User: How does a binder cover a helical surface where greasy methionines, alanines and aromatic rings lie among charged side chains? My target is a DUF1657 domain-containing protein from Desulfosporosinus sp. I2, and my binder is an 80-residue minibinder.

Target: MTVQQDMQKAVAAAQSALGTYATFSESTQDQSAKQMFKEMTGDMHKHVAMLNSRLGYLTENNDLNQKTQA

Starting binder: MRRRRRELRAILRVLRRVLATIAQNRRRVRKLAKAYESGKSKMSPDDVAFVVSEFTSPSWDLTLIITNLIEKIEEVLEEQ

The predicted pose of the binder on its target:
Amino acid sequence: MTVQQDMQKAVAAAQSALGTYATFSESTQDQSAKQMFKEMTGDMHKHVAMLNSRLGYLTENNDLNQKTQA
Amino acid sequence: MRRRRRELRAILRVLRRVLATIAQNRRRVRKLAKAYESGKSKMSPDDVAFVVSEFTSPSWDLTLIITNLIEKIEEVLEEQ
């Protein structure tokens, strides 16, 4: 089952993107760009949390699926 | 199993939301870069080059990861 590994990659990639968005939002002096990247940072932060929640659930789910009584 | 399939569908919904957000964010970055290249913004050319370089490549990798994951889950759910 490679879905769990791909979810781990997705979380890592999303965290990398979040960090990049946050960094530029603080460094740019263009207020329009700053606001846009702040919004993107918030959106990605929420999605990282959702992905992490599903990764934990997927791990528990994998254990339940391996109980063979499924 | 019905529980496993329900859980996979829930994961798929989250992934589709993330993918849509990533695609929207990449479009926003590209529009910003074009506005600055055409002289419609006050960002420096170096800032624009940085934005394009730093946000296009990483978001492309994330898009590939999410898309591949969606396809894998969809295949499991579409079993005959």

Reply: It has to bury nonpolar surface without stranding polar groups, using two helices joined by a loop. Every structure and binding effect here is inferred by computation, not observed.

User: Does E7->D/D47->N/V51->A weaken the binder? Its E7 hydrogen-bonds to target Y57 and N61, D47 grazes target F24, and V51 rests against target F24 and F37.

Reply: Yes, it is predicted to be weaker. N47 gains a hydrogen bond to target T28 and A51 keeps valine's partners, but D7 loses its contacts. Shorter side chains at 7 and 51 may fit less snugly.

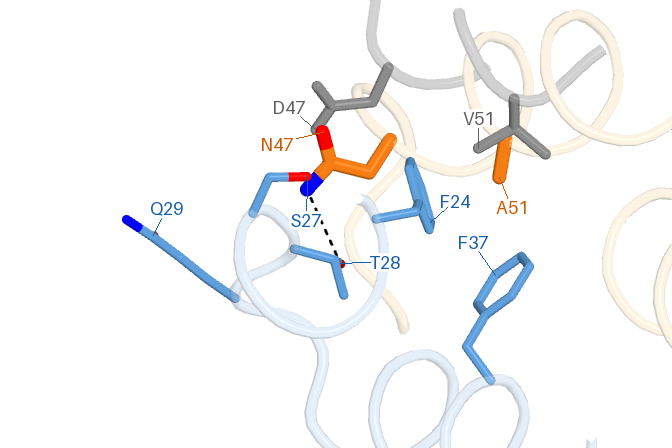
V51->A and D47->N near target F24, T28 and F37, with old side chains gray, new ones orange and target residues blue. Throughout, dashed lines are the polar contacts of just the one model drawn; only those that persist from model to model count as bonds in the text.

User: Tell me plainly whether I65->Y/L69->H helps or harms. On the second helix, I65 lies against target K9 and A10, and L69 against target V3, D6 and M7.

Reply: It harms predicted binding badly. The variant cannot be placed reliably, so its contacts are unknown. Rings may be too bulky or polar for this patch.

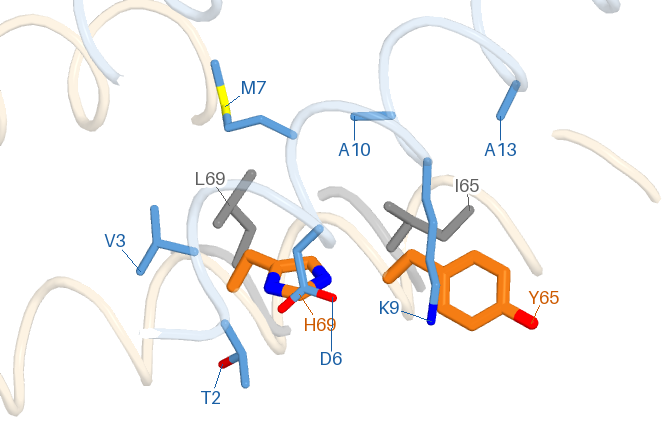
I65->Y and L69->H laid onto the earlier pose, near target V3, D6, M7, K9 and A10.

User: With F55->I/N68->T, does the binder hold on differently? F55 meets target Y21, F24 and F37, while N68 has no lasting partner.

Reply: Not really; the predicted hold is similar, and the start remains the working design. Neither new residue keeps a contact, but binder D47 now hydrogen-bonds to target T28 and binder F50 reaches target T20, perhaps compensating.

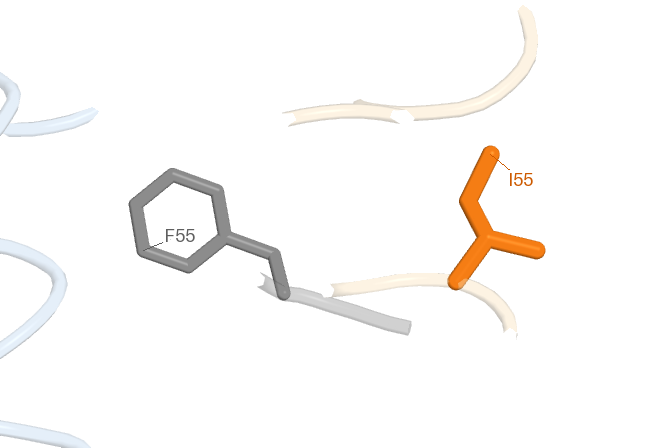
F55->I with the old binder laid onto the new pose and no target residue near enough to draw.

User: Is R17->K/I22->W/N25->K a weaker binder? Along the first helix, R17 skims target H47 and M50, I22 skims target M44, and N25 sits against target M40.

Reply: Yes, in the model. W22 reaches target A17, Y21 and M44, K25 adds target D43, and K17 just grazes target M50. However, binder T21 and S41 lose hydrogen bonds to target H47 and D30, so the added bulk may unsettle the fit.

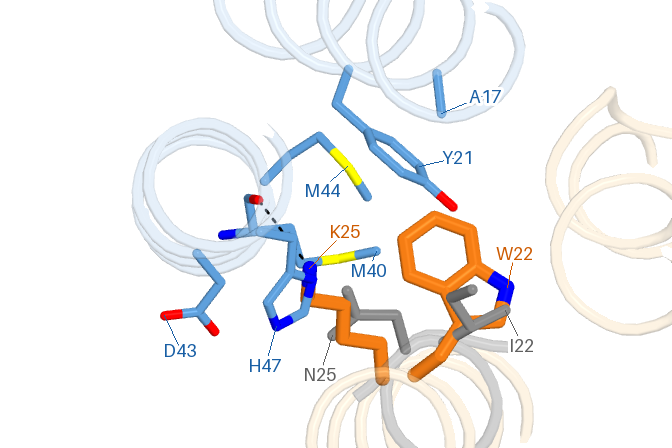
I22->W and N25->K beside target A17, Y21, M40, D43 and M44.

User: Does R3->E/I73->W help or harm? R3 brushes target L64, and I73 covers target V3.

Reply: It harms, by prediction. E3 has no partner, and W73 still covers target V3 while binder L69 loses it. The large ring may displace its neighbor.

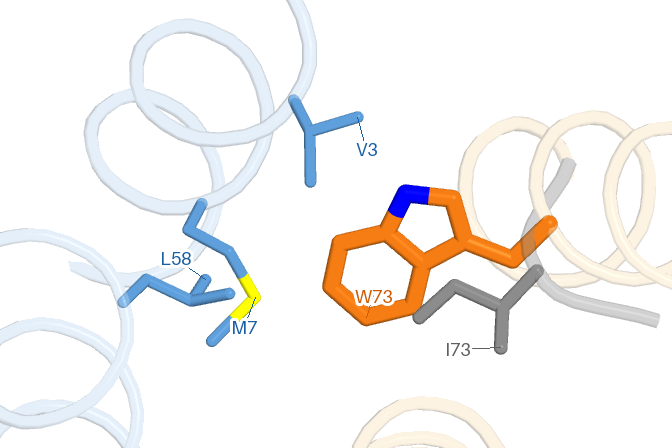
I73->W near target V3, M7 and L58.

User: Does S44->T/F50->E change the hold? S44, in the loop, has no regular contact, and F50 leans on target F24.

Reply: Yes, it is predicted to hold on better and becomes the working design. T44 grazes target Q29. E50 lies against target F24 and F37 and hydrogen-bonds to target S27 and T28, while binder N25 gains a bond to target D43. Glutamate plausibly suits this border between rings and hydroxyls, though its share of the gain is not isolated.

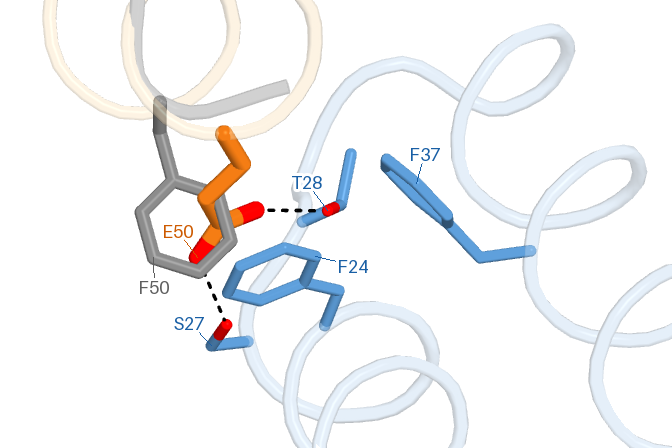
F50->E near target F24, S27, T28 and F37, with the old binder laid onto the new pose.

User: Building on that, does S41->T/D61->L/E71->D weaken binding? S41 brushes target D30, and the others have no steady partners.

Reply: Yes, the prediction is weaker. T41 hydrogen-bonds to target D30, while L61 and D71 stay unengaged. Binder N25 loses its bond to target D43 as binder R28 pairs with it. These exchanges don't clearly explain the decline.

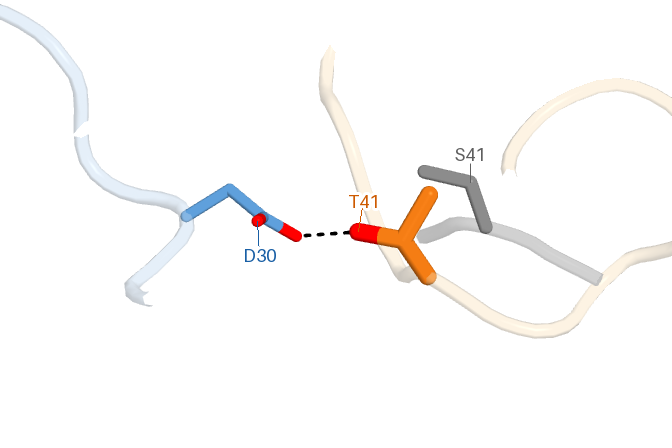
S41->T beside target D30.

User: Is V29->M/L64->I/E71->D helpful or harmful? Only V29 has regular contacts, with target M36 and M40.

Reply: Very harmful, as modelled. M29 leaves those methionines for target Y21, and I64 and D71 remain unengaged. The longer side chain may not fit valine's space, although the other mutations could disturb the binder's own helix.

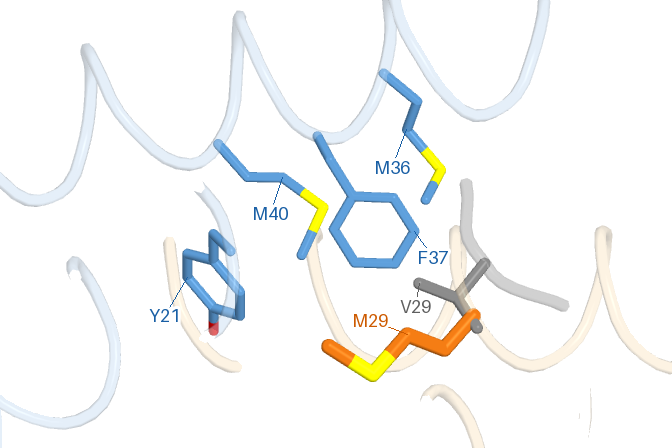
V29->M among target Y21, M36, F37 and M40.

User: Would S57->Q/N68->A hold differently? S57 has no partner, but in the working design N68 hydrogen-bonds to target D6.

Reply: Yes, it is expected to lose hold. Neither new residue engages the target. Alanine cannot make that hydrogen bond, and binder N25 loses its bond to target D43; both losses may contribute.

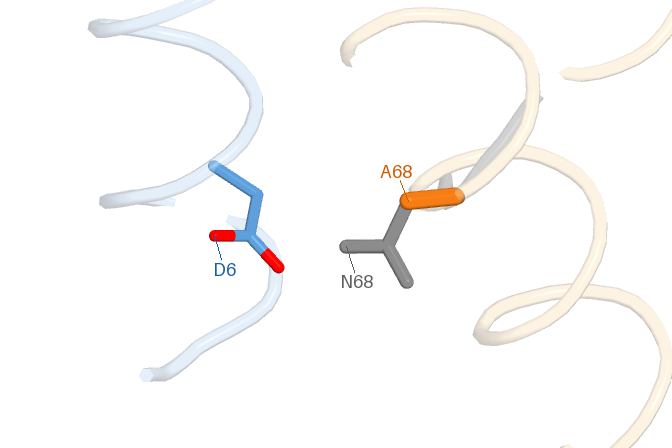
N68->A near target D6.

User: I wonder whether Q24->R/K42->G/D47->E makes a weaker binder. Q24 is unengaged and K42 grazes target D30. D47 meets target T28 and Q29 and hydrogen-bonds to the backbone of target Q29 and D30.

Reply: Yes, weaker by prediction. R24 brushes target D43, and G42's backbone bonds to target D30. E47 only skims the target's loop, and binder E50 loses its bond to target S27. That loosened network may be costly in this particular combination.

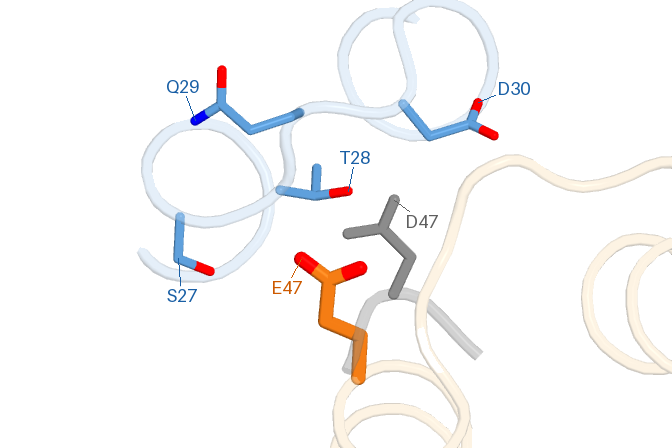
D47->E beside target S27, T28, Q29 and D30.

User: Plainly, does L32->Y/K72->H/I73->W help? L32 rests on target A33 and M36, and I73 on target V3. K72 forms a salt bridge with target D6 and bonds to the backbone of target M1.

Reply: It greatly harms predicted binding. Y32 adds target S32 and a hydrogen bond to target D30, and W73 keeps target V3, but H72 only grazes target D6. Shorter and mostly uncharged, histidine is probably a poor substitute in that salt bridge.

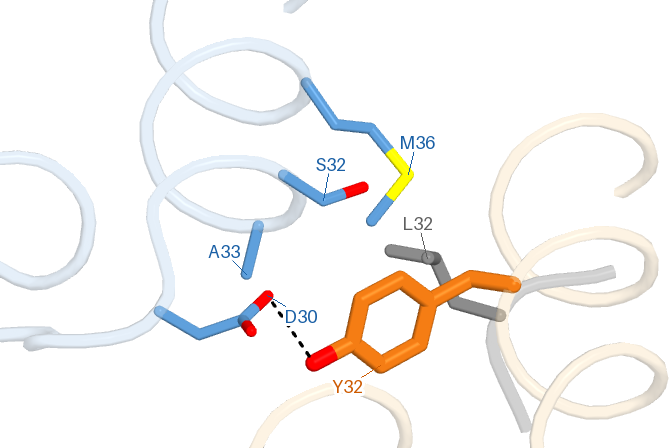
L32->Y against target D30, S32, A33 and M36.

User: Does E7->D/E50->L alter the hold? E7 now just brushes target Y57, while E50 meets target F24 and F37 and bonds to target S27 and T28.

Reply: Yes, the modelled hold slips. D7 settles against target Y57. L50 touches target F24, S27 and T28, but cannot hydrogen-bond through its side chain. Nonpolar carbon beside those hydroxyls may be unfavorable, though the shortening at 7 could also matter.

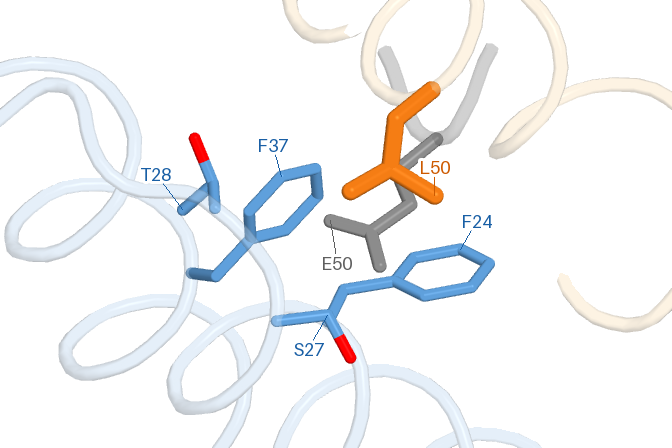
E50->L near target F24, S27, T28 and F37.

User: Is L32->N/E54->F weaker? L32 covers target A33 and M36, and E54 lies against target Y21 and hydrogen-bonds to it.

Reply: Yes, as computed. N32 retains only target M36, and F54 touches target Y21 without the bond. Each mutation plausibly mismatches its surroundings, putting an amide on a greasy patch and a ring where a hydroxyl had a partner.

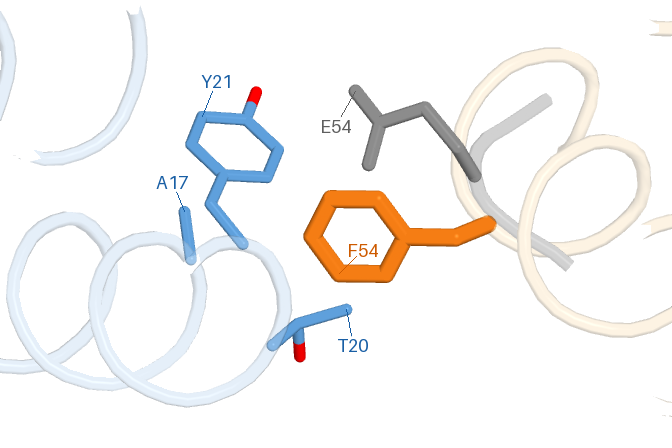
E54->F near target A17, T20 and Y21, with the old binder laid onto the new pose.

User: Does A10->F/D47->E/E50->R help or harm? A10 touches target R54, D47 bonds to the backbone of target Q29 and D30, and E50 bonds to target S27 and T28 beside target F24 and F37.

Reply: It helps in the prediction, making this the working design. The pose shifts: F10 covers target M50 and R54, and binder V14 and L15 reach target L51. E47 only skims the target's loop, and R50 has no lasting contact. Extra burial along the first helix may outweigh the lost hydrogen bonds, which are apparently dispensable in this pose.

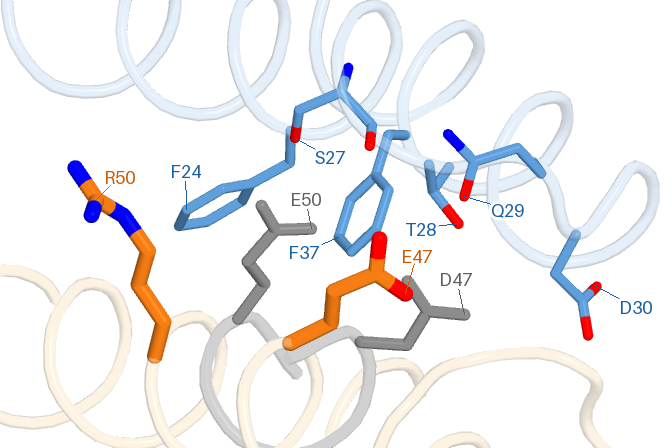
D47->E and E50->R near target F24, S27, T28, Q29, D30 and F37.

User: From there, does N25->A/E37->R/L69->I hold differently? N25 sits against target M40, E37 is unengaged, and L69 meets target D6 and M7.

Reply: Yes, it is predicted to lose much of its hold. I69 keeps the same partners and R37 finds none. A25 hardly reaches target M40, and binder R28 loses both that methionine and its salt bridge to target D43. The middle of the interface seems to loosen.

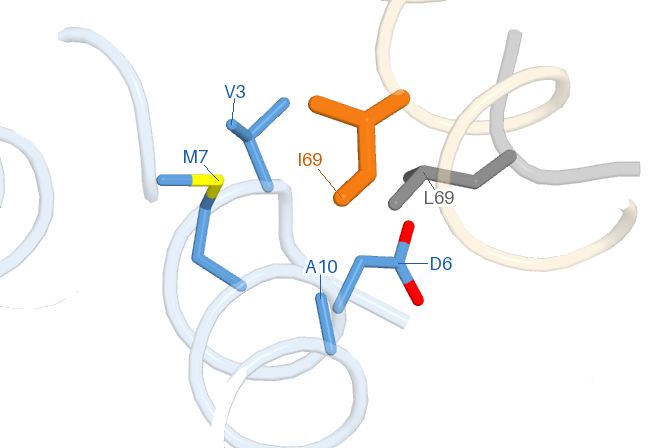
L69->I near target V3, D6, M7 and A10.

User: Does R28->Q/L32->Q weaken binding? R28 lies along target M36 and M40 and forms salt bridges with target E39 and D43. L32 covers target A33, M36 and F37.

Reply: Yes, the prediction is far weaker. Q28 retains only target M36, while Q32 bonds to target S32 but loses target F37. Arginine offers a carbon chain for the methionines and a positive tip for the acids, which a shorter, neutral glutamine probably cannot match.

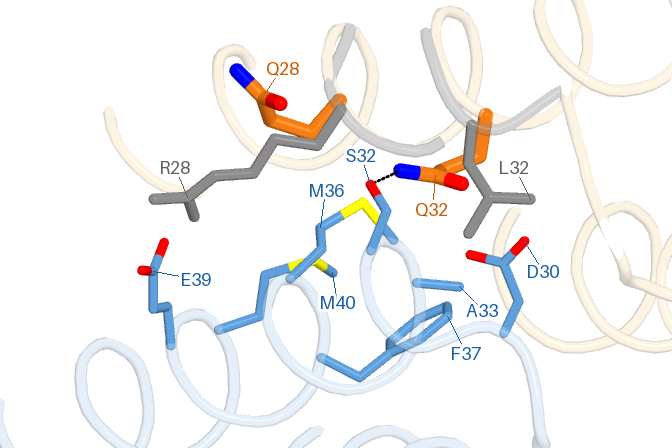
R28->Q and L32->Q near target S32, A33, M36, F37, E39 and M40.

User: Will R3->M/M43->Q/I65->A help or harm? R3 grazes target N61, the loop's M43 rests on target D30, and I65 lies against target K9 and A10.

Reply: It does heavy harm in the model. M3 has no partner, Q43 only brushes target Q29, and A65 keeps just target A10. Binder R28 also loses its salt bridge to target D43. Alanine may leave a gap that isoleucine filled.

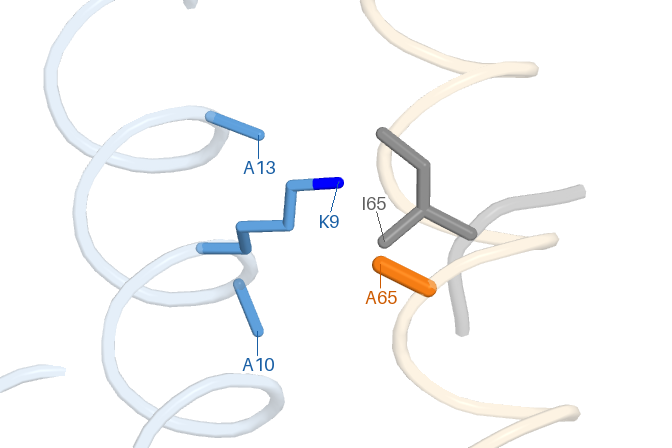
I65->A beside target K9, A10 and A13.

User: Is the hold any different with F10->I/N25->S/L69->I? F10 covers target M50 and R54, N25 meets target M40, and L69 meets target D6 and M7.

Reply: Yes, the predicted hold is much poorer. S25 and I69 keep their partners, but I10 loses target M50, and binder V14 and L15 lose target L51. This suggests the ring supports that nonpolar cluster, although the other mutations may share the cost.

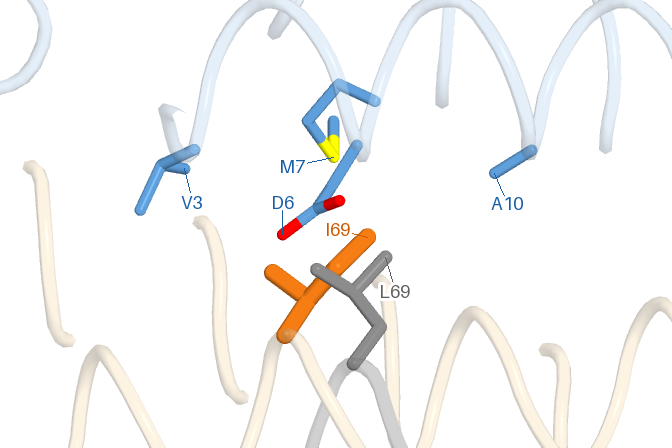
L69->I beside target V3, D6, M7 and A10.

User: Does R3->A/A35->R make it weaker? R3 brushes target N61, and A35 has no regular contact.

Reply: Not weaker, just about equivalent by prediction, so the working design stays. A3 is unengaged, and R35 forms a salt bridge with target D30. An exposed ion pair may add little, since water already satisfies both charges.

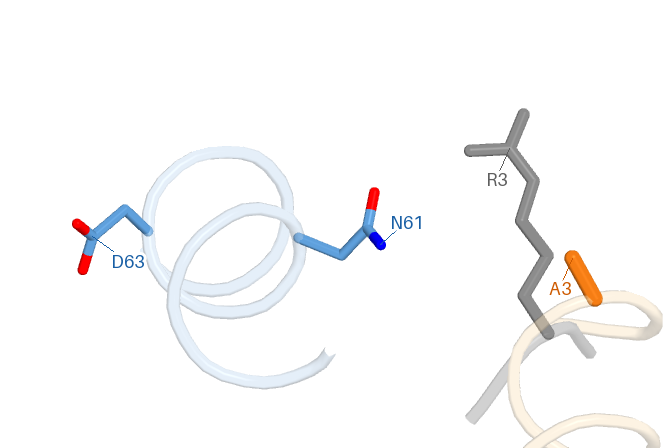
R3->A near target N61 and D63.

User: Which design comes out best, and what does this target want?

Reply: The best carries A10->F/S44->T/D47->E/F50->R. It is predicted to bind far better than the start, with a confidently modelled interface.

Final binder: MRRRRRELRFILRVLRRVLATIAQNRRRVRKLAKAYESGKSKMTPDEVARVVSEFTSPSWDLTLIITNLIEKIEEVLEEQ

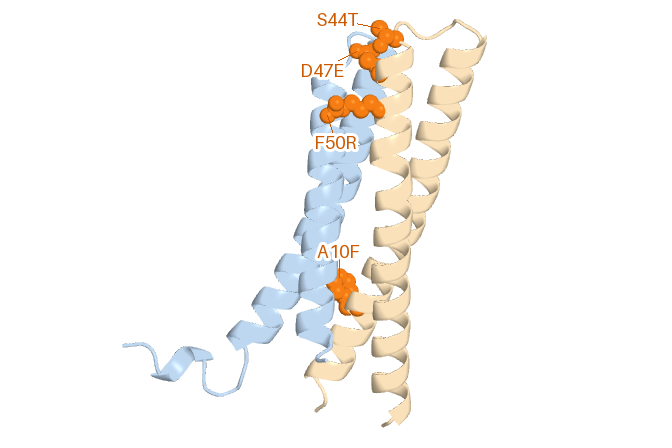
The final complex, with the target pale blue, the binder pale orange and side chains that differ from the start as orange spheres.

Reply: Mutations always came in groups, so individual preferences are inferences. On the first helix, the predictions favor a ring at binder position 10 over target M50 and R54, with aliphatic I11, V14, L15 and V18 along target M7, L51 and H47. They also favor retaining binder N25 against target M40, a long positive side chain at 28 for target E39 and D43, valine at 29, and leucine at 32 over target A33, M36 and F37.

On the second helix, they favor aliphatic I65, L69 and I73 against target A10, M7 and V3, with binder K72 paired to target D6. Binder V51 and F55 face the target's aromatic patch, though F55 appears replaceable. Position 50 carries a charge in both improvements, but its contacts depend on the pose.

The predictions argue against rings at 65, 69 or 73, amides at 32, shrinking 25 or 65, and giving up the charge at 28 or 72. They also give little reason to chase extra bonds to target D30, which appear in neutral and poorer variants too.